Designing a minibinder against Emticicia LptC

The starting design is a 64-residue minibinder that lays a loop and two helices against LptC, the periplasmic protein of the LPS export ABC transporter, from Emticicia.

Target: MRVLLLLLLFLTACTETENKIQSKAYYDLAGLFNAHISRLASGRPQVEKTVLIKDKQEKIVTGKIDWRKELDLFLQADLNKQSYQSAYTTHQTQNKIAYKLKTGEKMPVKHLLIRFDTKGLPQQIEAEIYVRNYLYESEKKLSADFENNHLKSYRIAGYQQLFIGSKKNFSIEGKIKGDY

Starting design: MIKSIYLMDEREINLSFLYEDLEELEEEVEEIEEDDDDDDDEEIEALKEEIEALKEFIEKLKNQ

Modelled complex:
């Protein structure tokens, strides 16, 4: 009856497979974001953060962000998990890598796109995470923009809808101010 | 400036939605039980099962 709870356990278990170093089949998104989280935690830049929850929107400027928690969903979008092996098609050009979940596969990351600047550094990340189970449906779209190997902005937007409930939407957007 | 809902991260927002959903379901059961004549025991029981599943899901999410 509650098969969906087992699927959610699989999502949490994916973080336990990050033991291996360097031998990765897909772009190392977790490595990218872990490095940026460390720089942001050290630099503590001011951030203009805007949060929308359903019909309420609020904004704050702050230098007090727990970056590991703030960017955790980007870590979850990393494809280098044992269960994700061979689940994605790859399209690569000189300045872009795009991964798309193969037809019939059920992993939550539906696509991941990395764009690079002319120096080969990451410039833009986009991803989509989608879960549908017996309990609820959820879609989250993630994006991050970098300039000269520094995070400049990030956004998480999506919705959650219980089977018999209304759709509840949200977004989080942060704009990092200044150098760090 | 630090202690407000605009400081919530994605996980906290998701949890707040689930708590809201739980409250809505519990209110629905209460209304049916108050309104009732006898016989919607199966409908009430199905809703209570959904409530328990949601509670279990929330507890697992909180422990991550």
């Amino acid at each position: 009856m509650r098969v969906l709870l087992l699927l959610l356990l699989f999502l949490t278990a994916c973080t336990e497979t990050e033991n291996k170093i360097q031998s990765k089949a897909y772009y190392d998104l977790a490595g990218l974001f872990n490095a940026h989280i460390s720089r942001l935690a050290s630099g503590r830049p001011q951030v203009e953060k805007t949060v929308l929850i359903k019909d309420k929107q609020e904004k704050i400027v702050t230098g007090k962000i727990d970056w590991r928690k703030e960017l955790d969903l980007f870590l979850q979008a990393d494809l280098n998990k044992q269960s994700y092996q061979s689940a994605y098609t790859t399209h690569q050009t000189q300045n872009k890598i795009a991964y798309k979940l193969k037809t019939g596969e059920k992993m939550p990351v539906k696509h991941l796109l990395i764009r690079f600047d002319t120096k080969g550094l990451p410039q833009q990340i986009e991803a989509e995470i989608y879960v549908r189970n017996y309990l609820y449906e959820s879609e989250k779209k993630l994006s991050a923009d970098f300039e000269n190997n520094h995070l400049k902005s990030y956004r998480i937007a999506g919705y959650q809808q219980l089977f018999i409930g209304s759709k509840k939407n949200f977004s989080i957007e942060g704009k990092i101010k200044g150098d760090y | 400036m630090i202690k407000s809902i605009y400081l919530m991260d994605e996980r906290e927002i998701n949890l707040s939605f689930l708590y809201e959903d739980l409250e809505e379901l519990e209110e629905e059961v209460e209304e049916i039980e108050e309104d009732d004549d006898d016989d919607d025991d199966e409908e009430i029981e199905a809703l209570k099962e959904e409530i328990e599943a949601l509670k279990e899901f929330i507890e697992k999410l909180k422990n991550q």

The binder's opening loop runs along the target's K56, E58 and I60. Helix 1 sets I13 and F17 against the target's I53 and F170, while its acidic residues pair with target lysines. Helix 2 reaches the target's L135, Y136 and L162. Every structure and binding outcome here is computed, not measured. Each mutant is built on the current lead, initially the starting design, and compared with it.

Mutant 1. Problem: After N14L+L54V, is the binder predicted to bind more or less avidly? Solution: Apparently neither. In helix 1, N14 only grazes the target, whereas leucine rests against the target's Q160. In helix 2, the shorter valine loses most of L54's contact with the target's L162. The changes may cancel, or both may matter little. The lead stays.

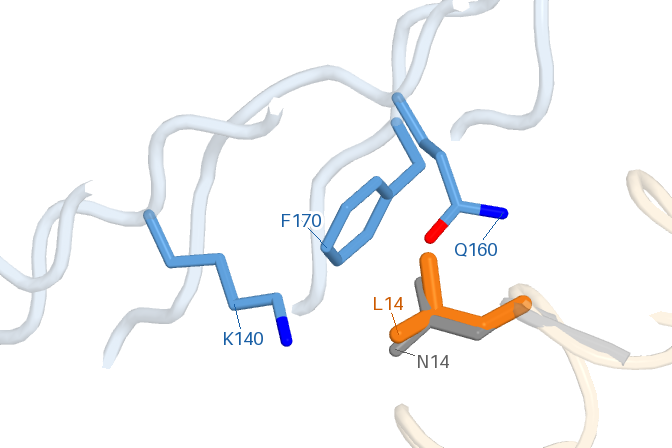
N14L near the target's K140, Q160 and F170, with the old side chain gray, the new one orange and target residues blue. These views use one predicted model apiece and draw its polar contacts as dashes; the text follows the consensus of the predictions, so the two can differ.

Mutant 2. Problem: How would predicted binding shift with D9V+E10K? Solution: It would likely weaken sharply, as no reliable bound pose emerges. The binder's D9 lies against the target's K69, and its E10 forms a salt bridge with the target's K140. Lysine at position 10 plausibly turns attraction into repulsion, though valine may share the blame. Both mutations are dropped.

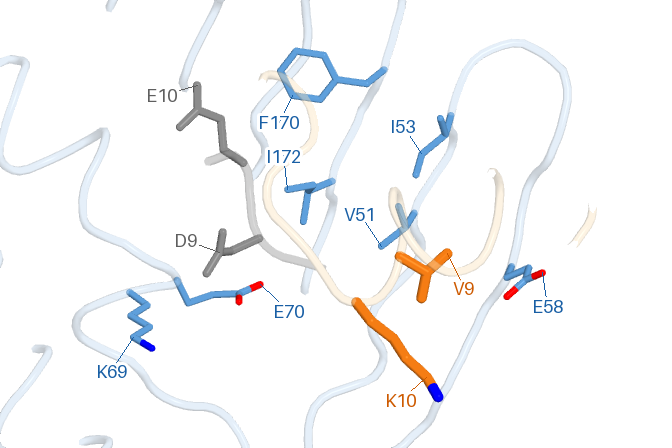
D9V+E10K laid onto the earlier design's pose, near the target's K69, E70, F170 and I172.

Mutant 3. Problem: Does E10D+F57H do anything to modelled binding? Solution: Not really. The shorter aspartate keeps the salt bridge to the target's K140 but gives up contact with L73, I156 and F170. In helix 2, histidine covers the target's L135 and Y136 as phenylalanine does, adding a hydrogen bond to Y136. The lead is unchanged.

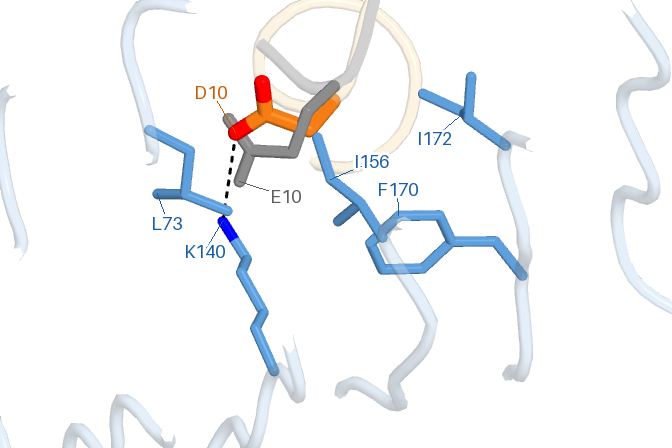
E10D beside the target's L73, K140, I156 and F170.

Mutant 4. Problem: Would L18F be expected to help or hurt the interaction? Solution: Help. From helix 1, leucine hardly reaches the target's Q160, while phenylalanine meets Y136, Q160 and L162. The larger ring probably fills space that leucine leaves open. This mutant becomes the current lead.

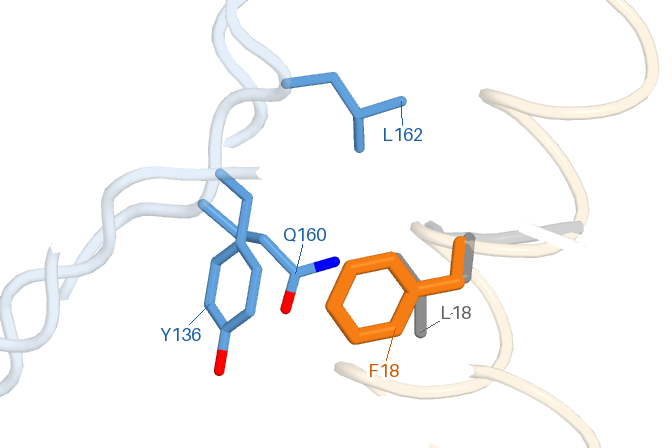
L18F beside the target's Y136, Q160 and L162.

Mutant 5. Problem: Compare the D9N mutant with the current lead: which is predicted to bind more tightly? Solution: Neither; they look equivalent. Asparagine in the binder's loop sits against the target's K69 just as aspartate does, suggesting that the charge adds little. D9 stays.

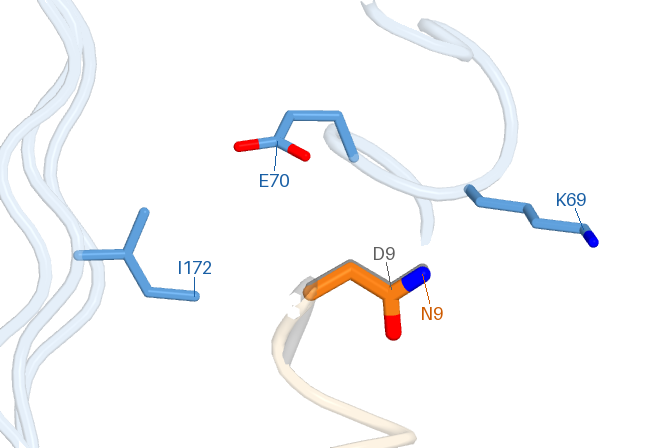
D9N near the target's K69, E70 and I172.

Mutant 6. Problem: What is the computed verdict on Y6D+L25G: tighter, looser or the same binding? Solution: Looser. Aspartate in the loop puts a negative charge beside the target's E58, and Y6's backbone hydrogen bond to the target's K49 disappears. Glycine, which tends to destabilize helices, nearly abandons the target's I164. The binder's E24 also loses its salt bridge to the target's K168. Either mutation could be responsible, and neither is kept.

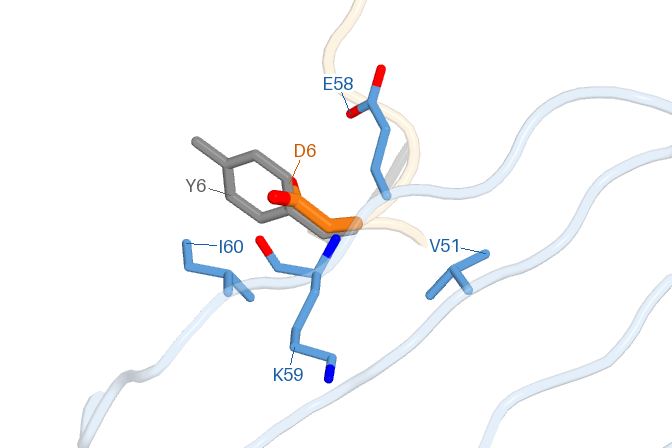
Y6D beside the target's E58, K59 and I60.

Mutant 7. Problem: After Y6G+E50Y, does the modelled binder hold on more or less avidly? Solution: More avidly, it seems. In helix 2, E50 contacts only the target's I164. Tyrosine adds L135 and L162 and hydrogen-bonds to the backbone of L135 and F163, a natural fit for this greasy patch. In the loop, glycine gives up the ring contacts but makes a backbone hydrogen bond to the target's E58, while the binder's L7 settles onto the target's I60. The credit cannot be divided, and both mutations enter the current lead.

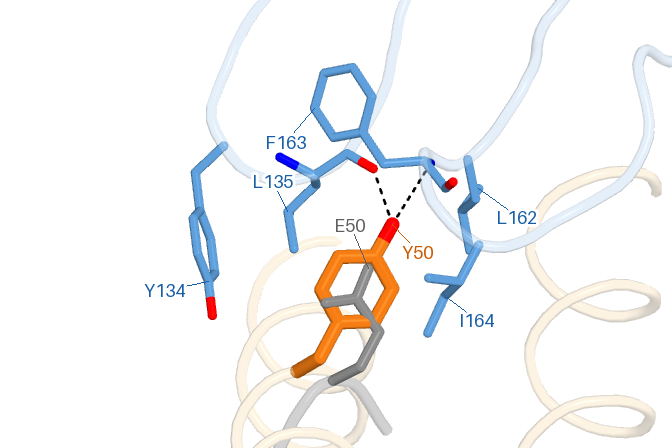
E50Y among the target's L135, L162, F163 and I164.

Mutant 8. Problem: How would computed binding shift with F57H alone? Solution: It would probably not shift. Histidine still lies against the target's L135 and Y136, so either flat ring appears to serve. The binder keeps F57.

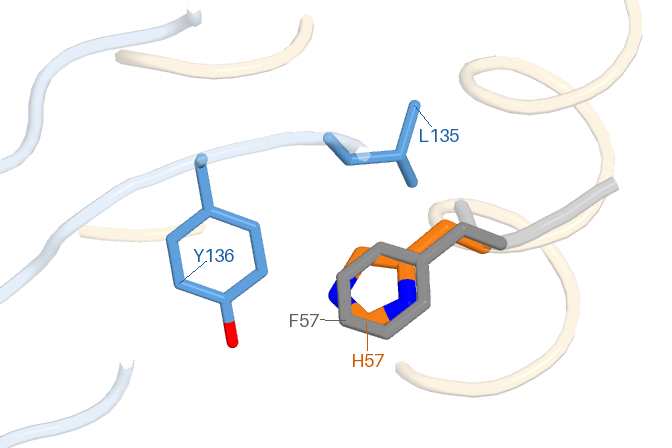
F57H beside the target's L135 and Y136.

Mutant 9. Problem: Does E10N change predicted binding at all? Solution: Not really. A hydrogen bond replaces the salt bridge to the target's K140, and the binder's N14 also bonds to that lysine. These may offset the lost contact with the target's L73, I156 and F170. E10 stays, but its charge looks dispensable.

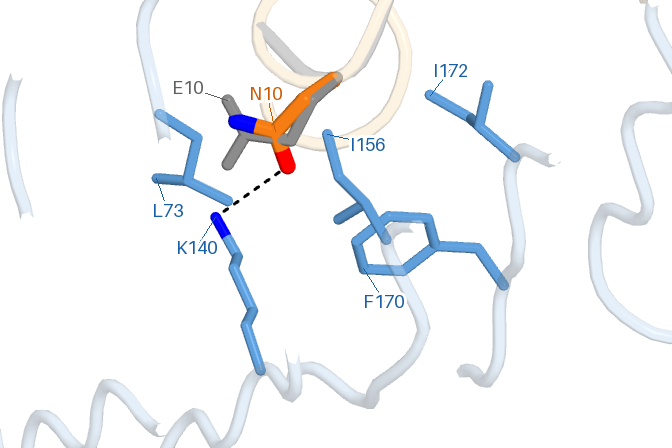
E10N near the target's L73, K140, I156 and F170.

Mutant 10. Problem: On the current lead, would D9N be expected to help or hurt? Solution: Neither, really. The binder's position 9 now only brushes the target's K49, K69, E70 and I172 with either side chain, so little seems at stake. The mutation is not adopted.

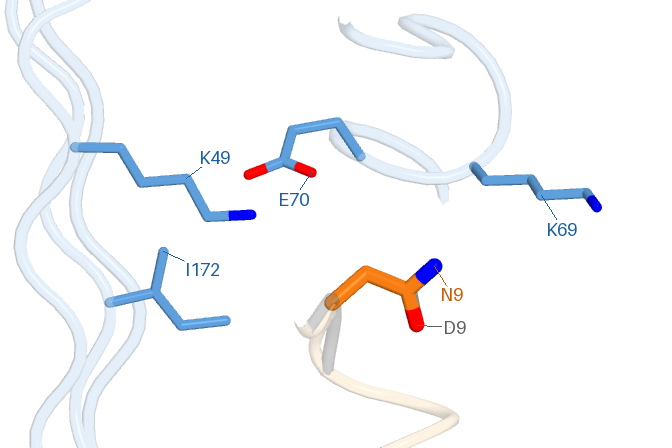
D9N near the target's K49, K69, E70 and I172.

Mutant 11. Problem: Which should bind more tightly in the model, the N14M mutant or the current lead? Solution: They look equivalent. The backbone hydrogen bond to the target's Q160 survives, as it needs no particular side chain. Methionine adds contact with the target's K140, without evident benefit. N14 remains.

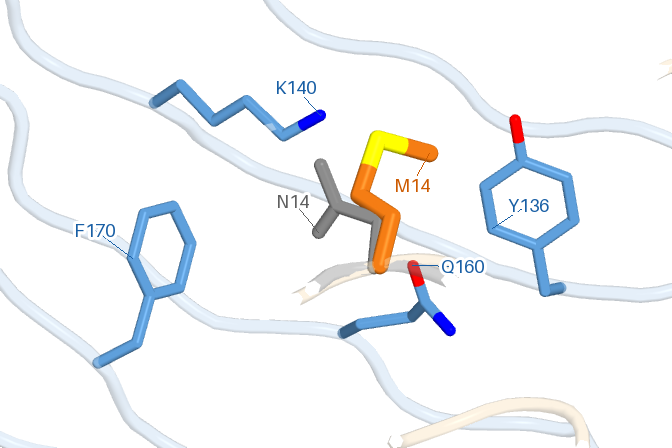
N14M near the target's Y136, K140, Q160 and F170.

Mutant 12. Problem: With F18Y+E20R, is predicted binding tighter, looser or the same? Solution: Looser. Tyrosine gains a hydrogen bond to the target's Q160 but loses contact with Y136. Further along helix 1, arginine replaces the salt bridge to the target's K54 with neighboring positive charges, and the binder's E24 loses its bridge to the target's K168. Repulsion is a plausible cause, although tyrosine may contribute. Both mutations are discarded.

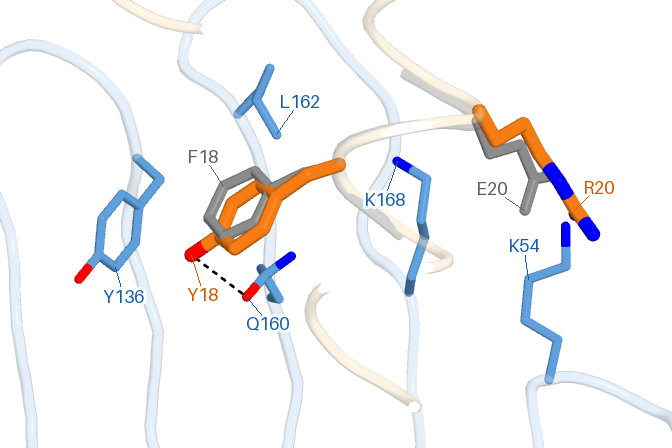
F18Y+E20R beside the target's K54, Y136, Q160, L162 and K168.

Mutant 13. Problem: After Y50F, is the binder expected to bind more or less avidly? Solution: Binding looks unchanged. Removing the hydroxyl removes the hydrogen bonds to the target's backbone, yet the ring still covers L135, L162 and I164. Packing therefore seems to be this residue's main contribution. The lead keeps Y50.

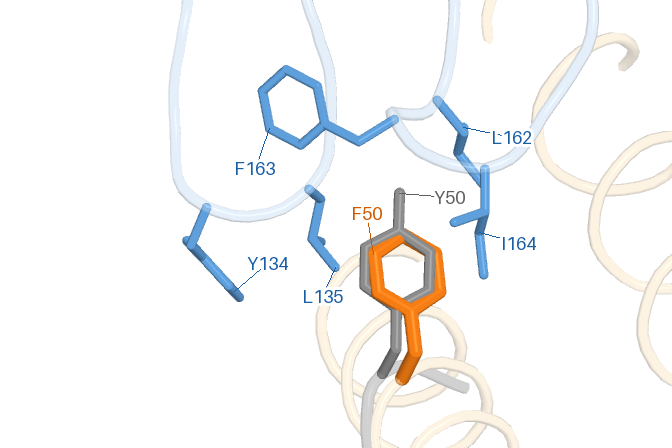
Y50F among the target's L135, L162, F163 and I164.

Mutant 14. Problem: How would modelled binding shift with I5M+D9N? Solution: Probably not at all. Methionine preserves the loop's contacts with the target's I53, K56, Q57 and E58, including the backbone hydrogen bond, and also reaches V51. Position 9 stays peripheral. Neither mutation is carried forward.

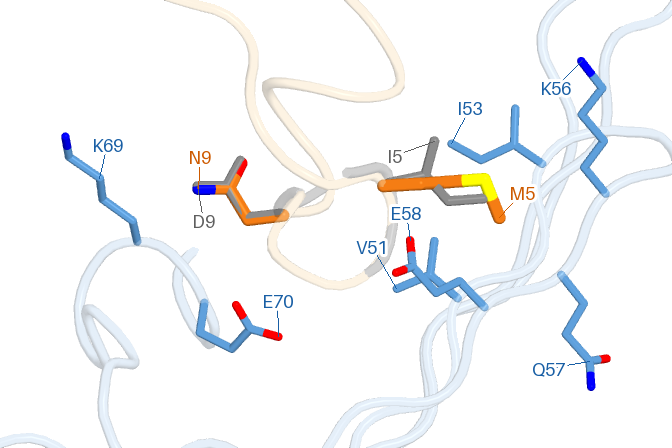
I5M+D9N near the target's V51, I53, K56, E58 and K69.

Mutant 15. Problem: Does F17K do anything to predicted binding? Solution: Yes, it weakens it drastically, leaving no trustworthy pose. The binder's F17 nestles among the target's I53, K54, Q160, K168, N169 and F170. Lysine likely both strips away this aromatic packing and forces a positive charge near the target's lysines. F17 stays.

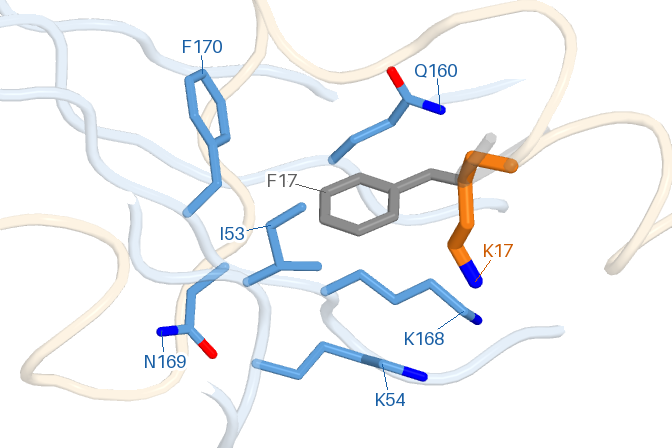
F17K laid onto the earlier design's pose, among the target's I53, K54, K168 and F170.

The best design overall is mutant 7, carrying Y6G+L18F+E50Y. It is predicted to bind more tightly than the starting design, with a confidently modelled interface.

Final design: MIKSIGLMDEREINLSFFYEDLEELEEEVEEIEEDDDDDDDEEIEALKEYIEALKEFIEKLKNQ

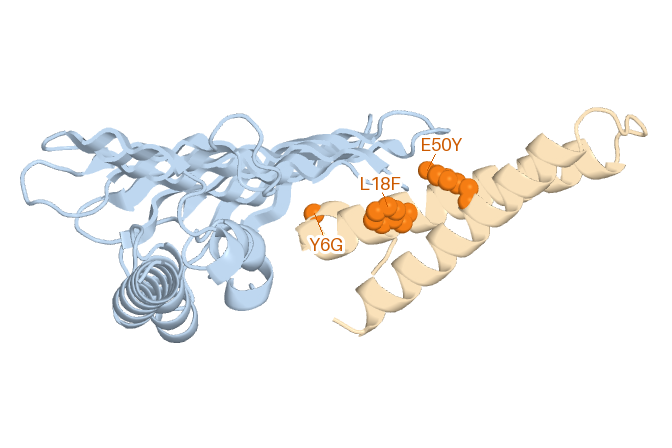
The whole final complex, with the target pale blue, the binder pale orange and side chains that differ from the start as orange spheres.

The predictions favor an aromatic, hydrophobic center on the binder. F17, alongside I13, covers the target's I53 and F170, while phenylalanine at position 18 reaches the target's Y136, Q160 and L162. Tyrosine or phenylalanine at binder position 50 suits the target's L135, L162 and I164, and phenylalanine or histidine serves at position 57.

Around that center, the predictions favor partners for the target's lysines: an acid or asparagine at binder position 10 for K140, and the acidic E20, D21 and E24 for K54 and K168. The binder's loop holds on partly through backbone hydrogen bonds and accommodates glycine at position 6, while positions 5, 9 and 14 tolerate some variation. Above all, avoid lysine at binder position 17. On the less certain evidence of paired mutations, also avoid positive charges at positions 10 and 20, an acid at 6 and glycine at 25.